The target was a DUF493 domain-containing protein, with this sequence: MNIIDNTHQHRNAEEFYSSLKEKLEENHQFPEEYLFKFIFPNDNEKLSEIYRIFDGLQYTINTRESANGKYISTSIQVFVMDAQQVIHLYQEVQKIEGVVAL

The starting binder was a nanobody: QVQLVESGGGMVQPGGSLRLSCAASGFTISDSHMSWVRRAPGKGPEWVSVIIKDADITSYADSVEGRFTISRDNAKNTLYLQMNSLKPEDTALYYCARSYQYFAILAIDYWGQGTQVTVSS

Folding the sequences together gives this model.
Amino acid sequence: MNIIDNTHQHRNAEEFYSSLKEKLEENHQFPEEYLFKFIFPNDNEKLSEIYRIFDGLQYTINTRESANGKYISTSIQVFVMDAQQVIHLYQEVQKIEGVVAL
Amino acid sequence: QVQLVESGGGMVQPGGSLRLSCAASGFTISDSHMSWVRRAPGKGPEWVSVIIKDADITSYADSVEGRFTISRDNAKNTLYLQMNSLKPEDTALYYCARSYQYFAILAIDYWGQGTQVTVSS
Repeated sequence: MNIIDNTHQHRNAEEFYSSLKEKLEENHQFPEEYLFKFIFPNDNEKLSEIYRIFDGLQYTINTRESANGKYISTSIQVFVMDAQQVIHLYQEVQKIEGVVAL
Repeated sequence: QVQLVESGGGMVQPGGSLRLSCAASGFTISDSHMSWVRRAPGKGPEWVSVIIKDADITSYADSVEGRFTISRDNAKNTLYLQMNSLKPEDTALYYCARSYQYFAILAIDYWGQGTQVTVSS
């Protein structure tokens, strides 16, 4: 899981993602395997959206339901070419209502 | 204002247990996602566990799954980490962290001071 420290730096999406890109470039040596973790409401449509976003990429996916069945936790390890690809995937996933990226 | 104070660290032998506490003030703990993060000597931070607001959903790093349990007591405004079957590689400074969702991404906006856990024979 990735740790993102965002104390007091960002006021809008453009600034946030620009800073995230810099941190990814500093802390990673792309191309490499990148681990995404998502938590979202247990809704087949939302899970299908996750699959669609990652379709065509080389990845491994594991999903688990929460103990009460109301949420899905998904881990996706994907081979990414650069920090911008990581950012693009986060931006696509954020369009899914109720998704939390860890 | 916002303050997170960790306690409960100490020295323990391999296979032992510890319970960490994090007293929160300046906000209501149930209104936020809460995390435990650790920093081992000479290493960068590692996300240990998270508890999601309003739903009591938890997630754990693979290295601690099945051994550690995150929980909270909303009446005491306190976050806990129960650590069982401790190993030498669990030796680290453990931080309580408040997390918020910036768009879809969970980011940390406040950290505690950390409490040291040392696992050695």

Residues are numbered sequentially along each chain. Every structure and outcome here came from computation, and nothing was measured.

The nanobody's CDR3 loop paired its backbone with the target's Ile4, Asn6 and Ala101, and set side chains against helices bearing the target's Phe16 and Tyr90. CDR2 met strands around target Ile39 and Tyr71, while the framework cradled target Ile3. Each candidate carried mutations to the incumbent, the best nanobody so far.

The first candidate changed phenylalanine 103, which lay against the target's Asn12, Ala13, Phe16 and Gln94, to tyrosine. It was predicted to bind about as well as the start and was set aside. The tyrosine hydrogen-bonded to the backbone of target Ala13 but left Asn12 and Phe16, perhaps an even trade.

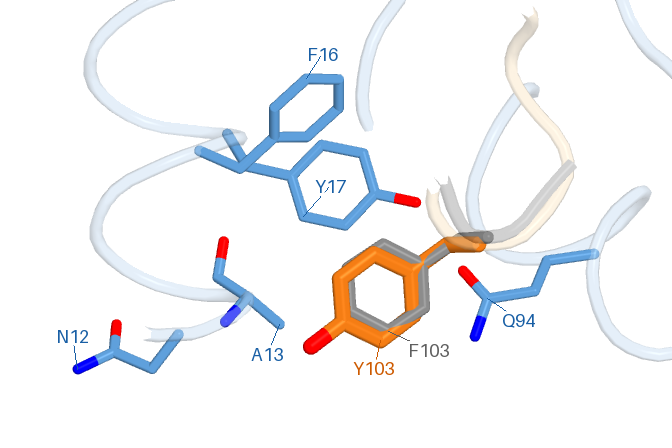
Phenylalanine 103 (old, gray) to tyrosine (new, orange), with target Asn12, Ala13, Phe16 and Gln94 in blue. In every panel, a dashed line is a polar contact in that particular model; a bond that most other predictions lack is treated as absent in the text.

Next came isoleucine 57 to phenylalanine and alanine 104 to serine. The isoleucine had touched target Ile39, Ser66 and Tyr71; the alanine had touched target Gln94 and paired backbones with Ala101. Predicted binding held level, and the incumbent stayed. The ring exchanged target Tyr71 for Ser73, while serine reproduced alanine's contacts, apparently adding little.

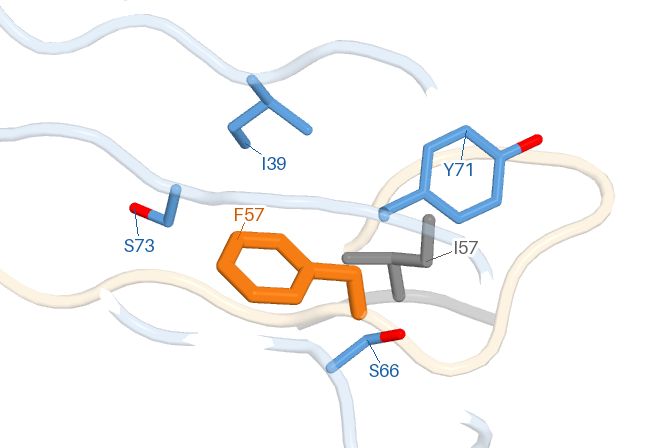
Isoleucine 57 to phenylalanine, with target Ile39, Ser66, Tyr71 and Ser73.

Another candidate combined alanine 55 to phenylalanine, glutamine 101 to tyrosine and alanine 107 to methionine. The originals had met target Tyr71, Val100 and Ile4, respectively, and the glutamine also hydrogen-bonded to the backbone of target Val99. The combination was predicted to bind worse and was dropped. No reliable structure emerged, so crowding by the larger side chains was only a guess.

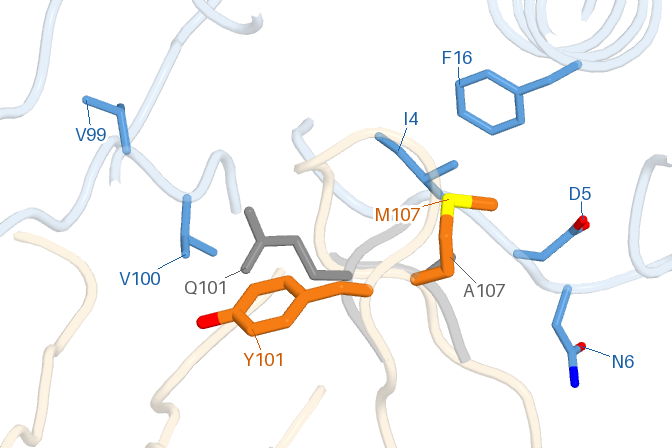
Alanine 107 to methionine and glutamine 101 to tyrosine, with target Ile4, Phe16, Val99 and Val100.

Alanine 55 to leucine, phenylalanine 103 to asparagine and alanine 104 to threonine followed. The first had touched target Tyr71, the others the target's helices. Binding was predicted to be similar, and none was kept. Asparagine hydrogen-bonded to target Gln94 but gave up the ring's other contacts, a loss that threonine's added packing against target Val99, Val100 and Ala101 may have offset.

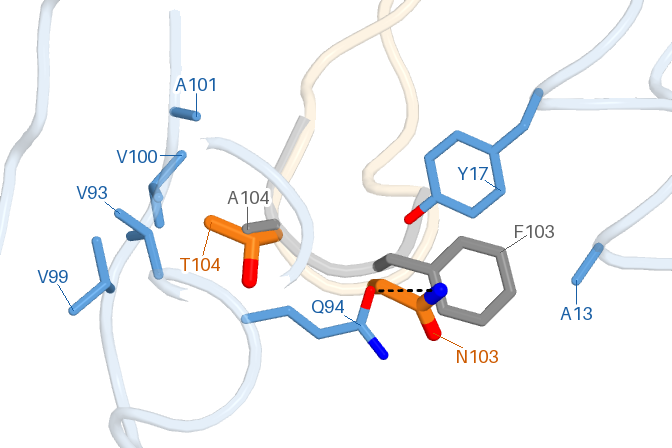
Alanine 104 to threonine and phenylalanine 103 to asparagine, with target Gln94, Val99, Val100 and Ala101.

Glutamine 101 to tyrosine was then paired with isoleucine 105 to valine. That isoleucine had nestled among the target's Ile4, Phe16, Tyr17 and Tyr90. Predicted to bind worse, the pair was discarded, and its placement was uncertain. Valine may have underfilled a hydrophobic pocket, but the tyrosine could equally have been responsible.

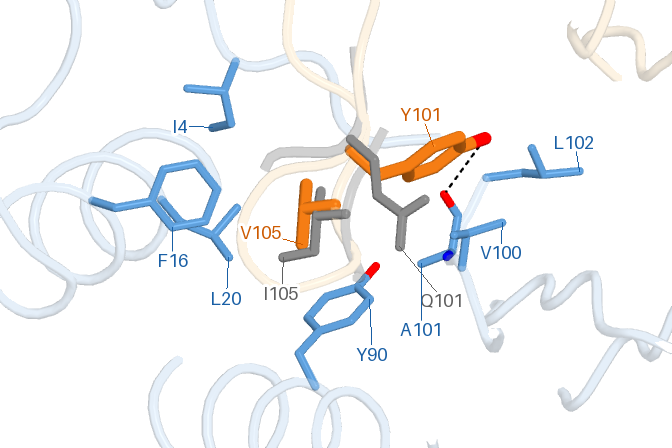
Isoleucine 105 to valine and glutamine 101 to tyrosine, with target Ile4, Phe16, Tyr90 and Val100.

Valine 50 to isoleucine, alanine 104 to glutamine and aspartate 109 to proline arrived together. The valine had rested on target Leu102 and the alanine on Gln94, while the aspartate grazed target Thr7. The incumbent remained, as this candidate was predicted to bind worse. It could not be positioned with confidence. Proline's rigidity or glutamine's length might have disturbed CDR3's backbone pairing.

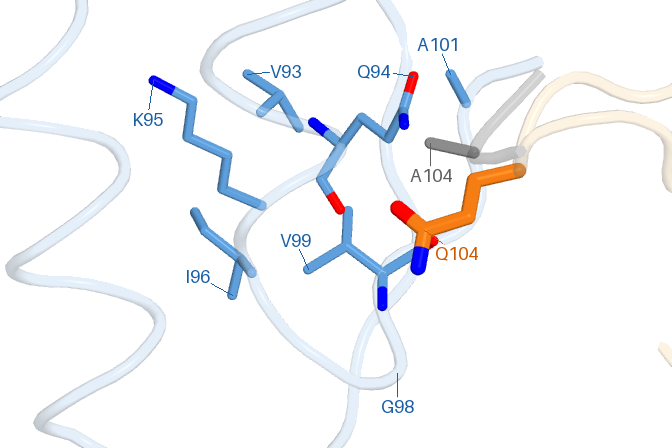
Alanine 104 to glutamine, with target Gln94, Val99 and Ala101.

Isoleucine 57 to methionine and alanine 107 to valine altered residues beside target Ile39 and Ile4, respectively. This candidate was predicted to bind better and became the incumbent. Methionine kept isoleucine's partners and added target Ser73, while valine reached target Asn6 and Phe16 as well as Ile4. Fuller packing at either site could explain the gain.

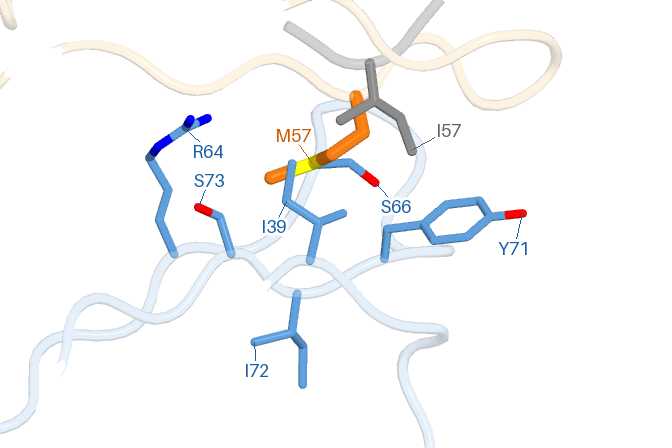
Isoleucine 57 to methionine, with target Ile39, Ser66, Tyr71 and Ser73.

Phenylalanine 103, now against target Ala13, Tyr17 and Gln94, was again changed to tyrosine. The prediction scarcely moved, so phenylalanine stayed. The hydrogen bond to target Ala13 reappeared, possibly cancelled by lost packing on Tyr17 and Gln94.

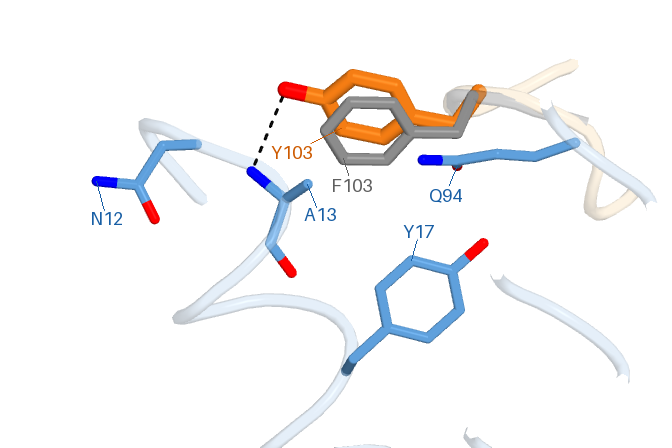
Phenylalanine 103 to tyrosine, with target Asn12, Ala13, Tyr17 and Gln94.

Alanine 55 to leucine came with aspartate 109 to isoleucine. The alanine had leaned on target Tyr71, and the aspartate had brushed target Asn6 and Thr7. Predicted to bind much as before, the candidate was passed over. Leucine shifted to target Pro41 and isoleucine remained peripheral, so the added hydrophobic surface probably went largely unburied.

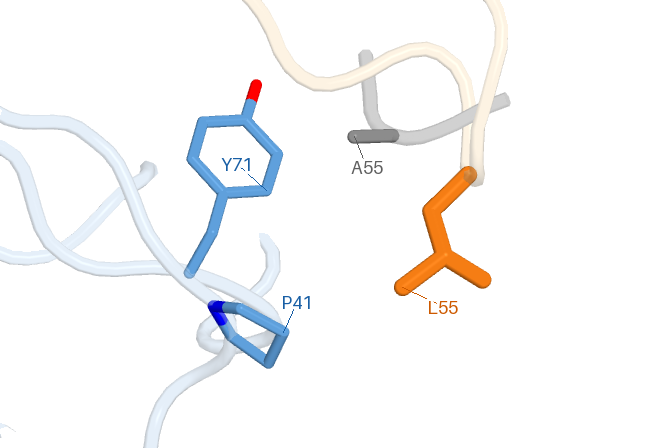
Alanine 55 to leucine, with target Pro41 and Tyr71.

The next mutations were tyrosine 100 to phenylalanine and aspartate 109 to glutamate. The tyrosine had hydrogen-bonded to target Asn6 and touched His10. Computed binding was about the same, leaving the incumbent in place. Both new residues only skimmed target Asn6, suggesting that the lost hydrogen bond had been worth little.

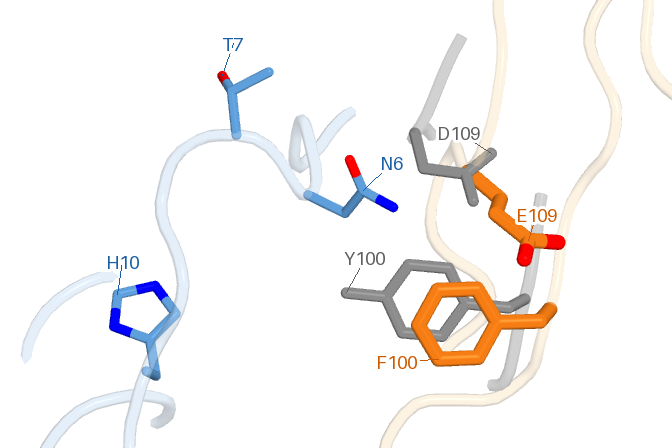
Tyrosine 100 to phenylalanine and aspartate 109 to glutamate, with target Asn6, Thr7 and His10.

Glutamine 101 to lysine was joined by leucine 106 to tyrosine. Both originals had touched target Val100; the leucine also met target Leu102 and paired backbones with Ala101. The candidate was predicted to bind far worse and was rejected. Without a dependable structure the cause stayed open, but a charge or a bulky polar ring may have suited this hydrophobic patch poorly.

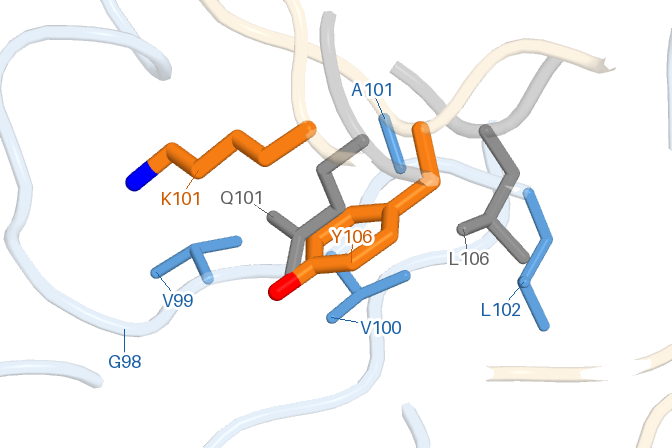
Leucine 106 to tyrosine and glutamine 101 to lysine, with target Val100, Ala101 and Leu102.

Serine 32 to histidine changed a CDR1 residue with no lasting target contact, and alanine 55 to threonine a neighbor of target Tyr71. Neither was retained, since predicted binding hardly changed. Histidine found no steady partner and threonine still met target Tyr71, which likely explained the tie.

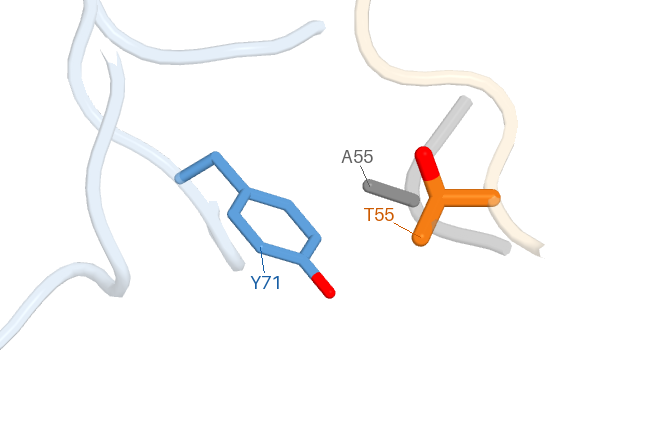
Alanine 55 to threonine, with target Tyr71.

Glutamine 101, still hydrogen-bonded to target Val99 and resting on Val100, was then changed to leucine alone. Predicted to bind better, this became the incumbent. Leucine lost the hydrogen bond but kept target Val100. A nonpolar side chain probably suited that valine better, as a polar group must shed water before it can bond.

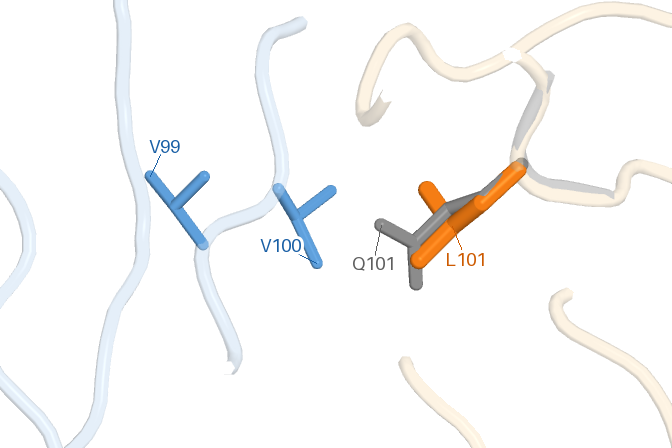
Glutamine 101 to leucine, with target Val99 and Val100.

Tyrosine 102 to valine accompanied alanine 104 to glycine. The tyrosine had touched target Arg11 and Phe16 and hydrogen-bonded to the arginine's backbone; the alanine had met target Gln94. The pair was predicted to bind better and was carried forward. Valine kept only target Phe16, and glycine only its backbone pairing, so local contacts did not explain the gain. The nanobody may have resettled, since its Ser59 gained a hydrogen bond to target Ser73.

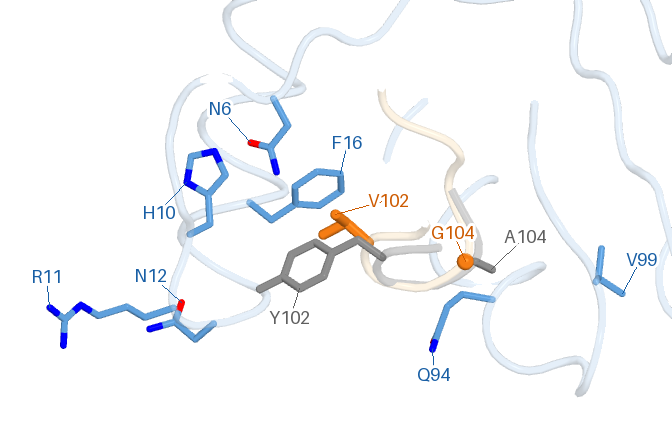
Alanine 104 to glycine and tyrosine 102 to valine, with target Arg11, Phe16 and Gln94.

Serine 59, which also touched target Ile39, was next changed to phenylalanine. The result was predicted to bind worse, and serine stayed. The ring contacted target Ile39, Ser73 and Leu102, but the hydrogen bond vanished and the binder's Met57 lost target Ile39. Those losses apparently outweighed the new packing.

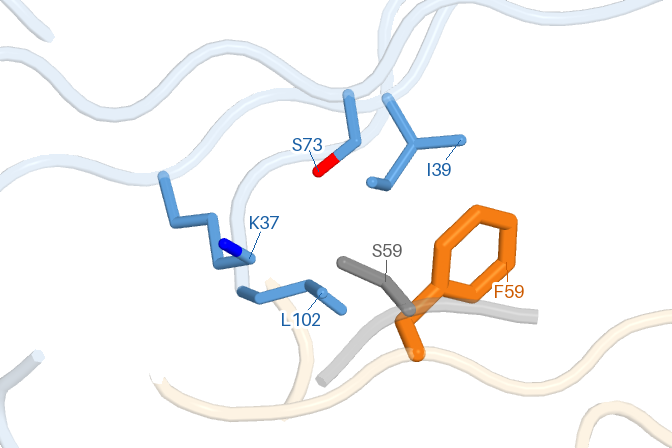
Serine 59 to phenylalanine, with target Ile39, Ser73 and Leu102.

A further candidate combined isoleucine 52 to leucine, threonine 58 to lysine and phenylalanine 103 to tyrosine. The isoleucine had grazed target Val100, the threonine had hydrogen-bonded to target Tyr71 through backbone and side chain, and the phenylalanine had met target Asn12, Ala13, Phe16 and Gln94. It was predicted to bind better and replaced the incumbent. Leucine settled against target Val100, lysine kept only the backbone bond, and tyrosine bonded to target Ala13 while retaining Asn12 and Phe16. Tyrosine alone had twice been neutral, so the gain may have come from its companions or the altered loop around it.

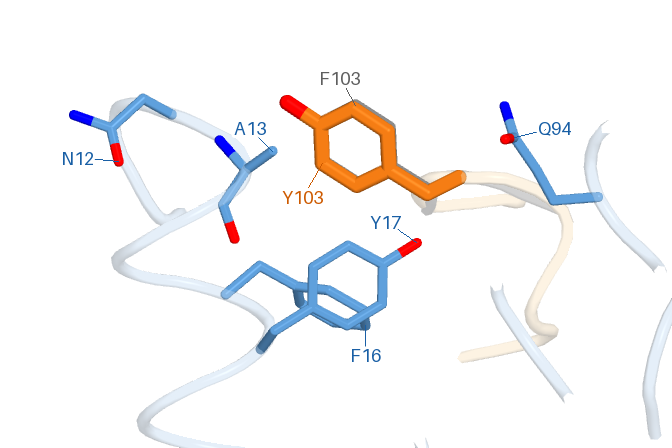
Phenylalanine 103 to tyrosine, with target Asn12, Ala13, Phe16 and Gln94.

That candidate was the best overall, predicted to bind far better than the start, with a confidently modelled interface: QVQLVESGGGMVQPGGSLRLSCAASGFTISDSHMSWVRRAPGKGPEWVSVILKDADMKSYADSVEGRFTISRDNAKNTLYLQMNSLKPEDTALYYCARSYLVYGILVIDYWGQGTQVTVSS

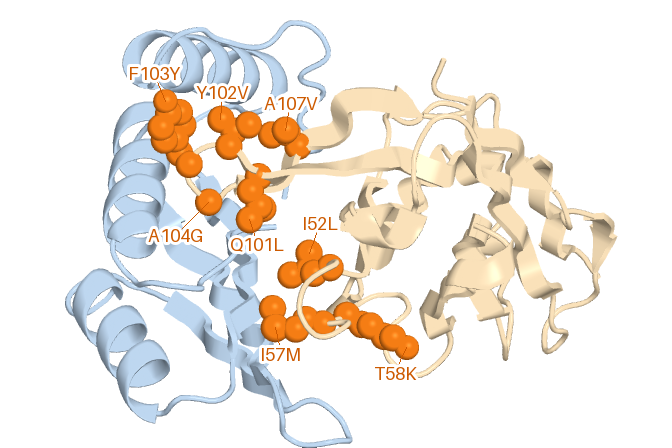
The final complex, with the target pale blue, the binder pale orange and side chains that differ from the start as orange spheres.

The predictions favored a binder whose CDR3 paired backbones with the target through positions 104, 106 and 108, amid aliphatic side chains: Leu101 and Leu106 against target Val100 and Leu102, and Val102, Ile105 and Val107 around target Phe16. Glycine served at binder position 104, and either phenylalanine or tyrosine at 103. In CDR2 they favored hydrophobic residues at 52 and 57 and a small hydrogen-bonding Ser59, with the framework's Val37, Pro45 and Trp47 enclosing target Ile3. Binder positions 32, 55 and 109 showed no benefit. The predictions argued against phenylalanine at 59 and, less certainly because the mutations came in groups, against lysine or tyrosine at 101, a smaller residue at 105, bulkier ones at 106 or 107, and proline at 109.